Q: How does a small helical binder grip a surface that mixes acidic side chains, tyrosine rings and exposed backbone? The target is a Bacillales protein annotated as phosphoribosylaminoimidazole synthetase.

Target: MKVRCITDDGYLFSPRKVREGYNQKTTYNGIEVNRDYNVYGILFYEDGLRYLLFDDYETPYWYPAELFEVIENKIPETWYYKFYGYDEEGISAIWGYDELVHSEKHFDGLSEQEPEEIELFLKIKKEMYN

Starting binder: MSLWDRLRQTFDPATFRAAKAYLYASRRGVPADEAIAEALAANPGVTFDPETLRLLERFDREYQAR

Here is the predicted structure of the unmutated complex.
């Protein structure tokens, strides 16, 4: 799956997302308008979808889907899916490679830039879209 | 807001990559002067001005405390 960045700020955020504290003036400096990004995972978090990208910071990072247009909609056949339900705030569903979906240590470690989890992501990244 | 989110808000992408390399080296026990040299060598074109160095020292203390 591949997406194209159409904006690097929160201007397109829905009125509901703005009421929940999302700022339409927020700038996302790790992405560039008109650049294409491979998607390494999809997350339903709070009230929206997020894409796991490898950004200009050279980090795996979750970006709001509203910032992008989908240009290639084929999902890797090796991905897993898990639904957590809607009964609490937080993650409702995740799509992605095995460790992203099934390892809480790996999922949390990416957000914390833990070196071993970043190394695992980079290995998987090299194989996913070759 | 995580330490890494604050670094992203503080530095442009190139400087962030060098800052991350510095923090990783520091966590391994590399002395500050050597960690700076390693980070800058791995990230050509990046410089650490005095304000950046003060910010990195503050982030490093927080990162080491984790």
């Amino acid at each position: 799956m591949k997406v194209r960045c159409i904006t690097d700020d929160g201007y397109l955020f829905s009125p509901r997302k703005v009421r929940e504290g999302y700022n339409q003036k927020t700038t996302y400096n790790g992405i560039e308008v008109n650049r294409d990004y491979n998607v390494y995972g999809i997350l339903f978090y709070e009230d929206g979808l997020r894409y796991l990208l490898f950004d200009d910071y050279e980090t795996p990072y979750w970006y709001p889907a509203e910032l992008f247009e989908v240009i290639e909609n084929k999902i890797p056949e090796t991905w897993y899916y898990k639904f957590y339900g809607y009964d609490e705030e937080g993650i409702s569903a995740i799509w992605g490679y095995d460790e992203l979906v099934h390892s809480e240590k790996h999922f949390d470690g990416l957000s914390e830039q833990e070196p071993e989890e970043i190394e695992l992501f980079l290995k998987i990244k090299k194989e996913m879209y070759n | 807001m995580s330490l890494w989110d604050r670094l992203r808000q503080t530095f442009d992408p190139a400087t962030f990559r060098a800052a991350k390399a510095y923090l990783y080296a520091s966590r391994r026990g590399v002395p500050a002067d050597e960690a700076i040299a390693e980070a800058l060598a791995a990230n050509p074109g990046v410089t650490f001005d005095p304000e950046t160095l003060r910010l990195l020292e503050r982030f490093d203390r927080e990162y080491q405390a984790r």

A: It must match charges, cover rings and supply hydrogen bonds that compete with water. Every structure and effect here is predicted; no binding measurements are involved.

Q: The first step is S2K, K20A and Y24L. Binder Ser2 grazes target Glu112, Lys20 hydrogen-bonds to target Gln113, and Tyr24 bonds to that residue's backbone and rests on target Pro115. Would these swaps strengthen the predicted grip?

A: No, the predicted grip is far weaker, with no reliable pose. Alanine and leucine cannot make those side-chain bonds, which may contribute.

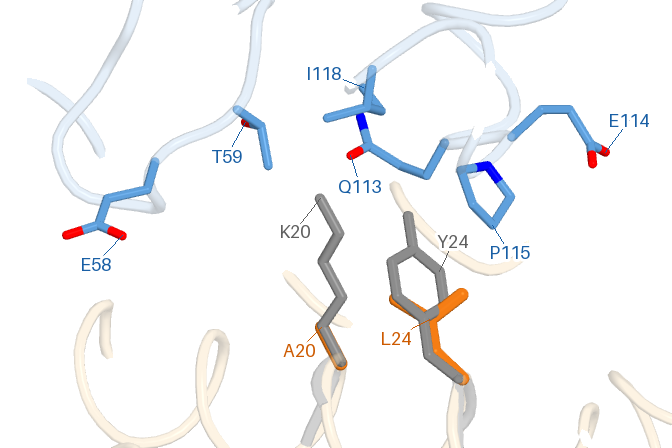
Y24L and K20A overlaid on the earlier pose near Gln113 and Pro115, with old side chains gray, new ones orange and target residues blue. The close-ups each come from a single predicted structure, whose polar contacts are dashed; the discussion ignores those that don't recur across predictions.

Q: Might F11V with R17E be expected to bind more poorly? Phe11 brushes target Tyr57, while Arg17 pairs with target Glu58 and bonds to the Asp56 backbone.

A: Yes, much poorer binding is expected, and the pose is uncertain. Glutamate beside those acids probably brings repulsion, though F11V may also matter.

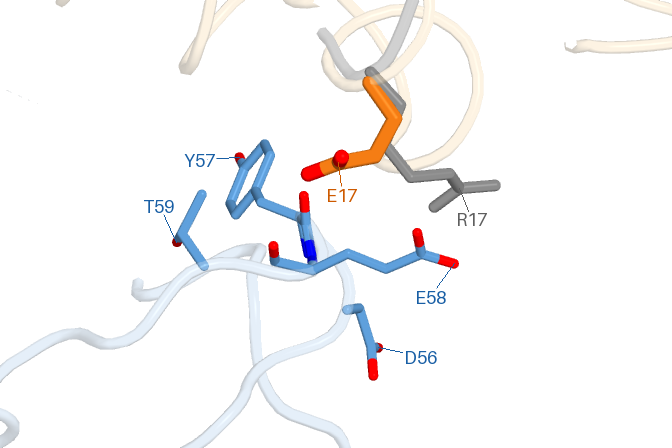
R17E overlaid on the earlier pose near target Asp56 and Glu58.

Q: Where would R8W, F11W and P13I move computed binding? Arg8 pairs with target Asp55 and bonds to the target's Tyr57, Thr59 and Tyr63. Phe11 skims target Tyr57, and Pro13 lies against it and Asp56.

A: Sharply downward in the prediction, without a dependable pose. Lost charge and added bulk are both plausible causes.

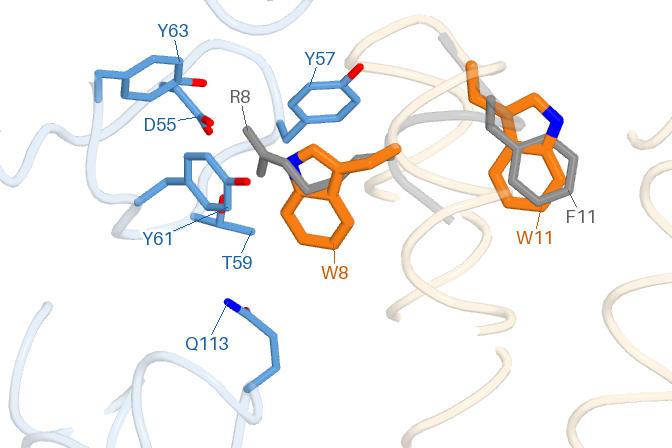
R8W and F11W overlaid on the earlier pose near target Asp55 and Tyr57.

Q: Would W4K, R8I and K20D tighten the modelled hold? Trp4 covers target Glu112 and Gln113, Arg8 pairs with Asp55, and Lys20 bonds to Gln113.

A: No, the modelled hold is much weaker, and no clear pose emerges. A ring and a salt bridge go while an acid arrives, so the cause cannot be isolated.

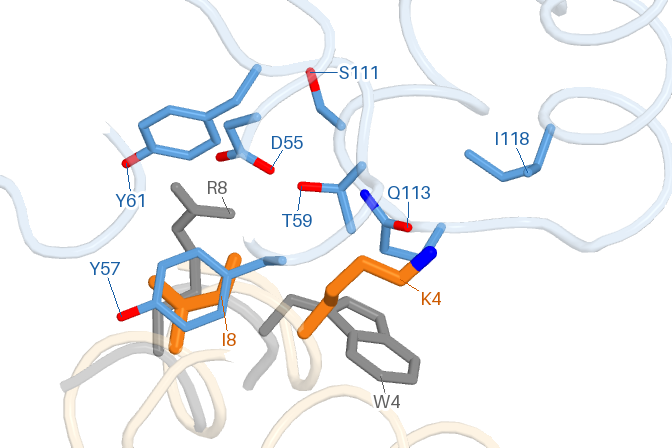
R8I and W4K overlaid on the earlier pose near target Asp55 and Gln113.

Q: Might the M1Q variant be expected to bind more poorly? Met1 has no lasting target contact.

A: No, predicted binding is similar. Gln1 makes no lasting contact either, which likely explains it. The starting binder remains the best design so far.

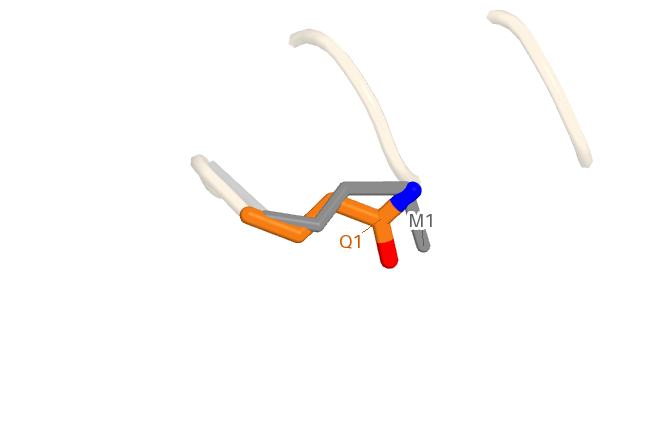
M1Q, with no target residue near enough to draw.

Q: Which way would M1Q, K20V and Y63F move predicted binding? Lys20 bonds to and leans on target Gln113, while the binder's Met1 and Tyr63 have no steady contact.

A: Upward, as computed, and all three carry forward. Val20 only grazes Gln113, and Gln1 and Phe63 stay off the target. Binder Trp4 and Asp5 gain contacts with target Tyr61, and Phe11 gains a backbone bond to Tyr57. Contacts with target Asp56 and Trp4's bond to the Glu112 backbone disappear. Since M1Q alone changes little, K20V, Y63F or the combination may help the binder reseat.

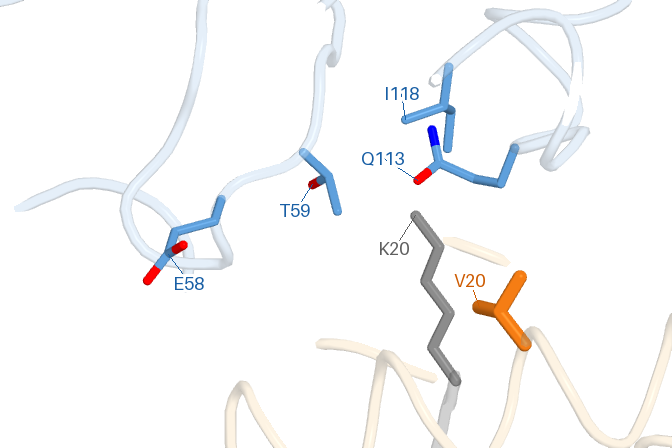
K20V near target Thr59 and Gln113.

Q: Would F16Y strengthen the computed grip? Phe16 rests on target Tyr57 and Thr59.

A: Yes, the predicted grip improves, and the swap stays. Tyr16 still covers Tyr57 and, though its Thr59 contact fades, now hydrogen-bonds to target Gln113. The added hydroxyl probably finds a partner while the ring keeps its place.

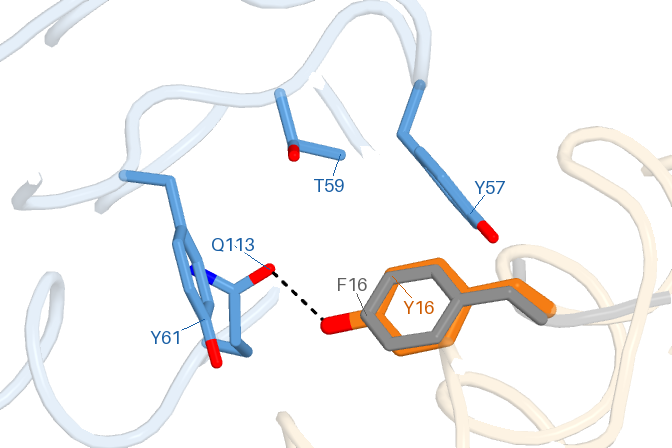
F16Y near target Tyr57 and Gln113.

Q: Is the P13Q variant predicted to bind more poorly? Pro13 sits against target Tyr57.

A: Yes, poorer binding is expected. Gln13 keeps that contact and bonds to the target's Asp56 backbone, but binder Phe11 loses its backbone bond to Tyr57. Proline's rigidity may shape the turn into the second helix.

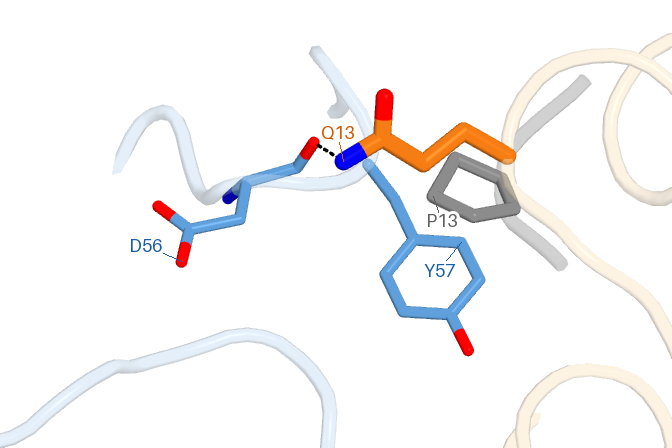
P13Q beside target Asp56 and Tyr57.

Q: Where would W4R take predicted binding? Trp4 lies across target Tyr61, Glu112 and Gln113.

A: Far downward in the model, leaving no trustworthy pose. Arginine could pair with Glu112, but apparently cannot replace the broad, flat indole.

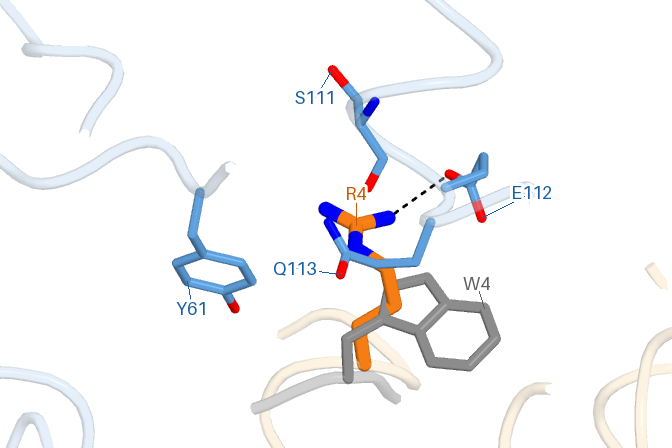
W4R near target Tyr61, Glu112 and Gln113.

Q: Would R8F strengthen the modelled hold? Arg8 pairs with target Asp55, lies along Tyr57 and Tyr61, and bonds to the target's Asn29, Tyr57, Thr59 and Tyr63.

A: No, the predicted hold weakens greatly. Phe8 only rests on target Tyr61 and Tyr63. Binder Asp5 picks up target Arg50, but Asp5 and Phe11 lose their backbone bonds. This spot seems to need a positive hydrogen-bond donor.

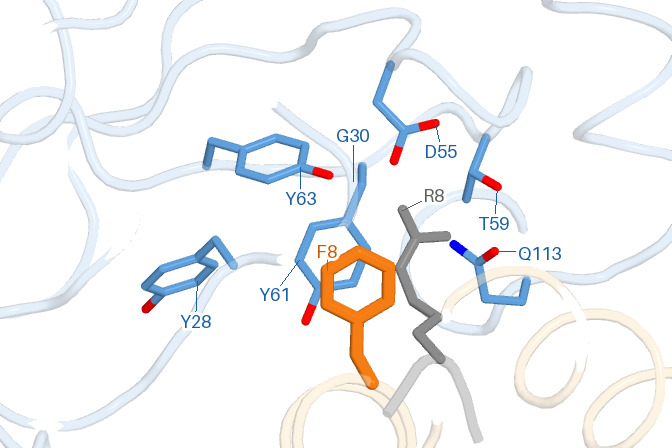
R8F near target Asp55, Tyr61 and Tyr63.

Q: Might a variant with S2M, D5W and R17N be expected to bind more poorly? Ser2 brushes target Tyr61, Asp5 hydrogen-bonds to it, and Arg17 now bonds to the Tyr57 backbone and touches Thr59.

A: Yes, far poorer binding is expected, with no settled pose. Tryptophan may crowd Tyr61, or asparagine may be too short to reach its partner.

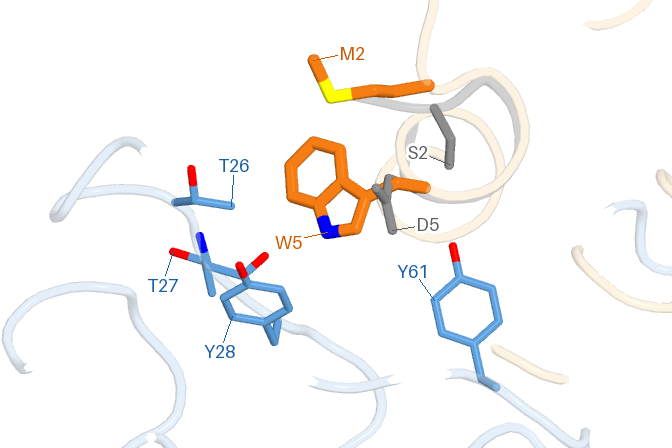
D5W and S2M overlaid on the earlier pose near target Thr27 and Tyr61.

Q: Which way would P13W move computed binding? Pro13 contacts target Tyr57.

A: Steeply downward, by prediction. Trp13 still touches Tyr57, but binder Phe11 and Arg17 lose their bonds to it, and Arg17 leaves target Thr59. As with glutamine, replacing proline seems to unsettle its neighbors.

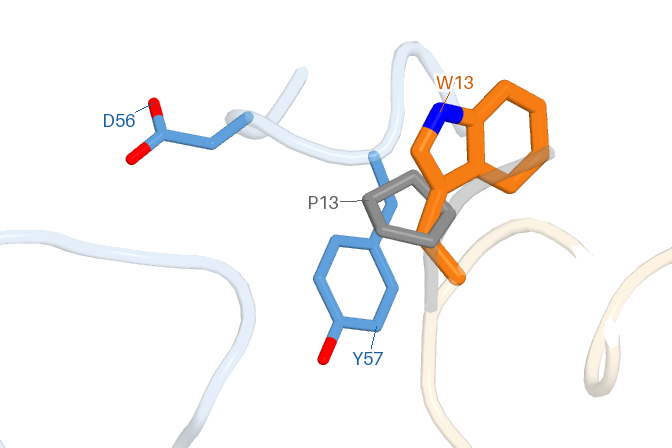
P13W beside target Asp56 and Tyr57.

Q: Would R8K with Y24W strengthen the predicted grip? Arg8 holds target Asp55 and the nearby tyrosines. Tyr24 bonds to the target's Glu112 backbone and covers Gln113 through Pro115.

A: Yes, the computed grip is stronger, making this the best design so far. Lys8 keeps the salt bridge but drops the bond to target Tyr63. Trp24 spans Glu112 through Pro115 and adds a bond to the Gln113 backbone. Binder Ser2, Trp4 and Tyr16 also gain contacts. Retained charge and a wider ring plausibly suit these spots, but neither swap can take sole credit.

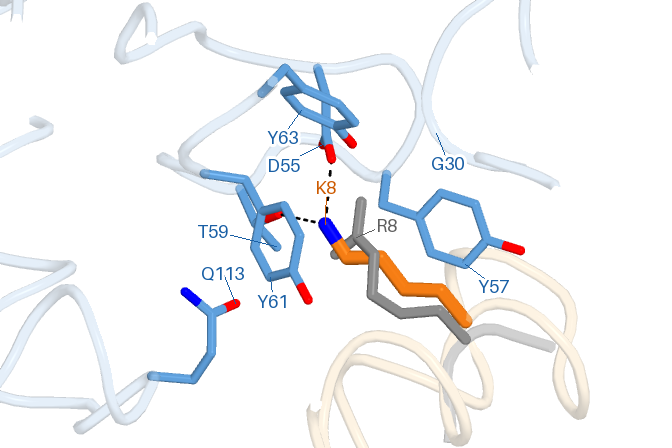
R8K near target Asp55, Thr59 and Tyr63.

Q: Is W4Y with F11L predicted to bind more poorly? Trp4 covers target Tyr61, Glu112 and Gln113 and bonds to Glu112. Phe11 has its backbone bond to Tyr57.

A: Yes, much poorer binding is expected. Yet Tyr4 and Leu11 keep those contacts, and Tyr4 adds a bond to the Glu112 backbone. The contacts do not explain the drop.

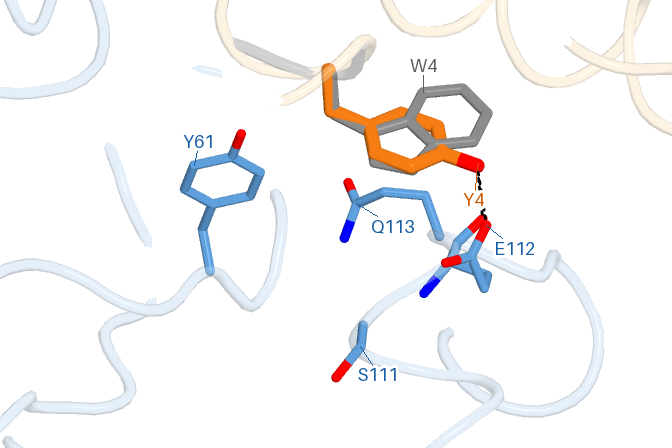
W4Y near target Tyr61 and Glu112.

Q: Where would K8R with R17L move modelled binding? Lys8 pairs with target Asp55, and Arg17 bonds to the Tyr57 backbone and touches Thr59.

A: Downward in the prediction. Arg8 keeps lysine's contacts and reaches target Gln113, but Leu17 only skims Tyr57 and Thr59. Binder Ser2, Phe11 and Tyr16 lose contacts too. Losing Arg17's hydrogen bond is a likely cause, though neither swap is isolated.

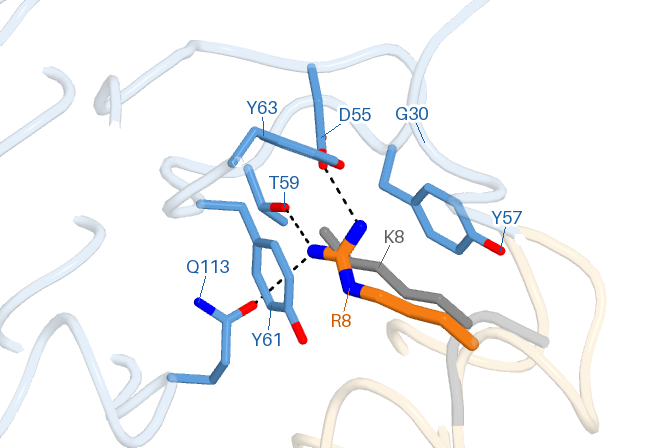
K8R near target Asp55 and Gln113.

Q: Would Q1E, F11V and W24I tighten the predicted hold? Gln1 grazes target Thr26, Phe11 bonds to Tyr57, and Trp24 covers Glu112 through Pro115.

A: No, the modelled hold is far weaker, and the pose is unresolved. Two rings go at once, and isoleucine probably cannot replace tryptophan's breadth or hydrogen bonding.

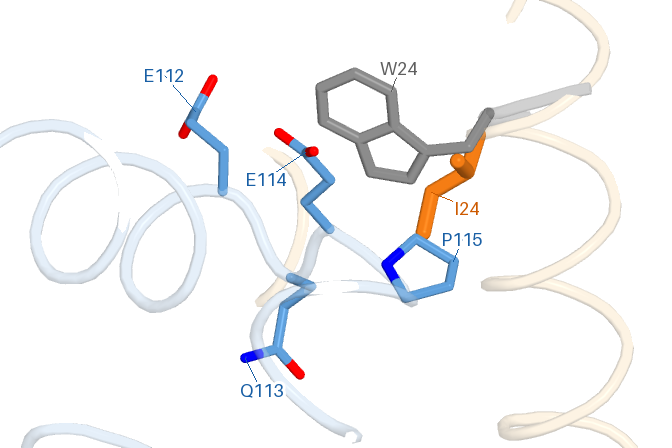
W24I overlaid on the earlier pose near target Glu112 through Pro115.

Q: Might a variant with Q9A, P13E and V20I be expected to bind more poorly? Gln9 bonds to the target's Thr27 backbone, Pro13 touches Tyr57, and Val20 now rests on Gln113.

A: Yes, far poorer binding is expected, without a convincing pose. Trading proline for an acid near target Asp56 may hurt, but so may the other swaps.

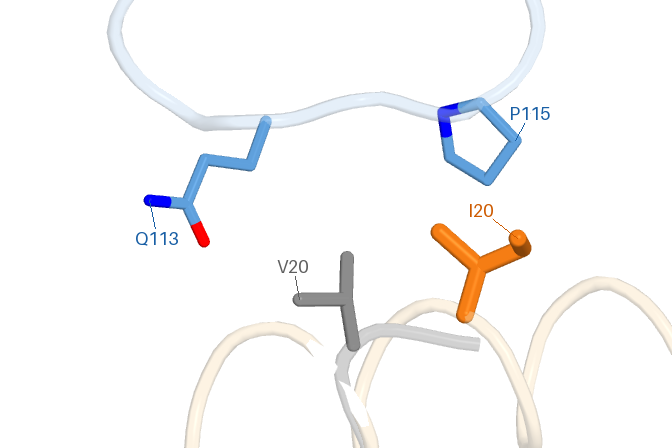
V20I near target Gln113 and Pro115.

Q: Which design is best overall?

A: The one carrying M1Q, R8K, F16Y, K20V, Y24W and Y63F. It is predicted to bind far better than the start, with a confidently modelled interface.

Final binder: QSLWDRLKQTFDPATYRAAVAYLWASRRGVPADEAIAEALAANPGVTFDPETLRLLERFDREFQAR

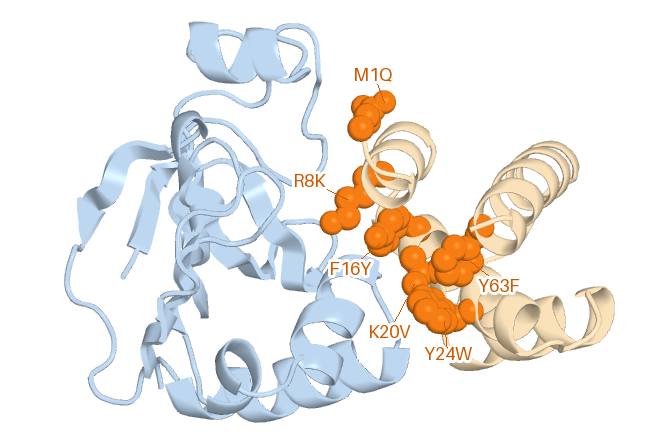
The whole final complex, with the target pale blue, the binder pale orange and changed side chains as orange spheres.

Q: What does this target want from a binder?

A: The predictions favor a positive lysine or arginine at binder position 8, facing target Asp55, and tryptophan at position 4, across Tyr61, Glu112 and Gln113. Tyrosine at 16 links target Tyr57 to Gln113, and proline at 13 appears to preserve the neighboring bonds to Tyr57.

With less certainty, since these change only alongside other swaps, they favor binder Trp24 over the target's Glu112 through Pro115, Val20 beside Gln113, Asp5 bonding to Tyr61, and Phe11 and Arg17 at Tyr57.

They argue against a hydrophobic side chain at 8, giving up the indole at 4 or replacing Pro13, and more tentatively against new acids facing this acidic surface. An extra hydrogen bond is worth little if the surrounding fit suffers.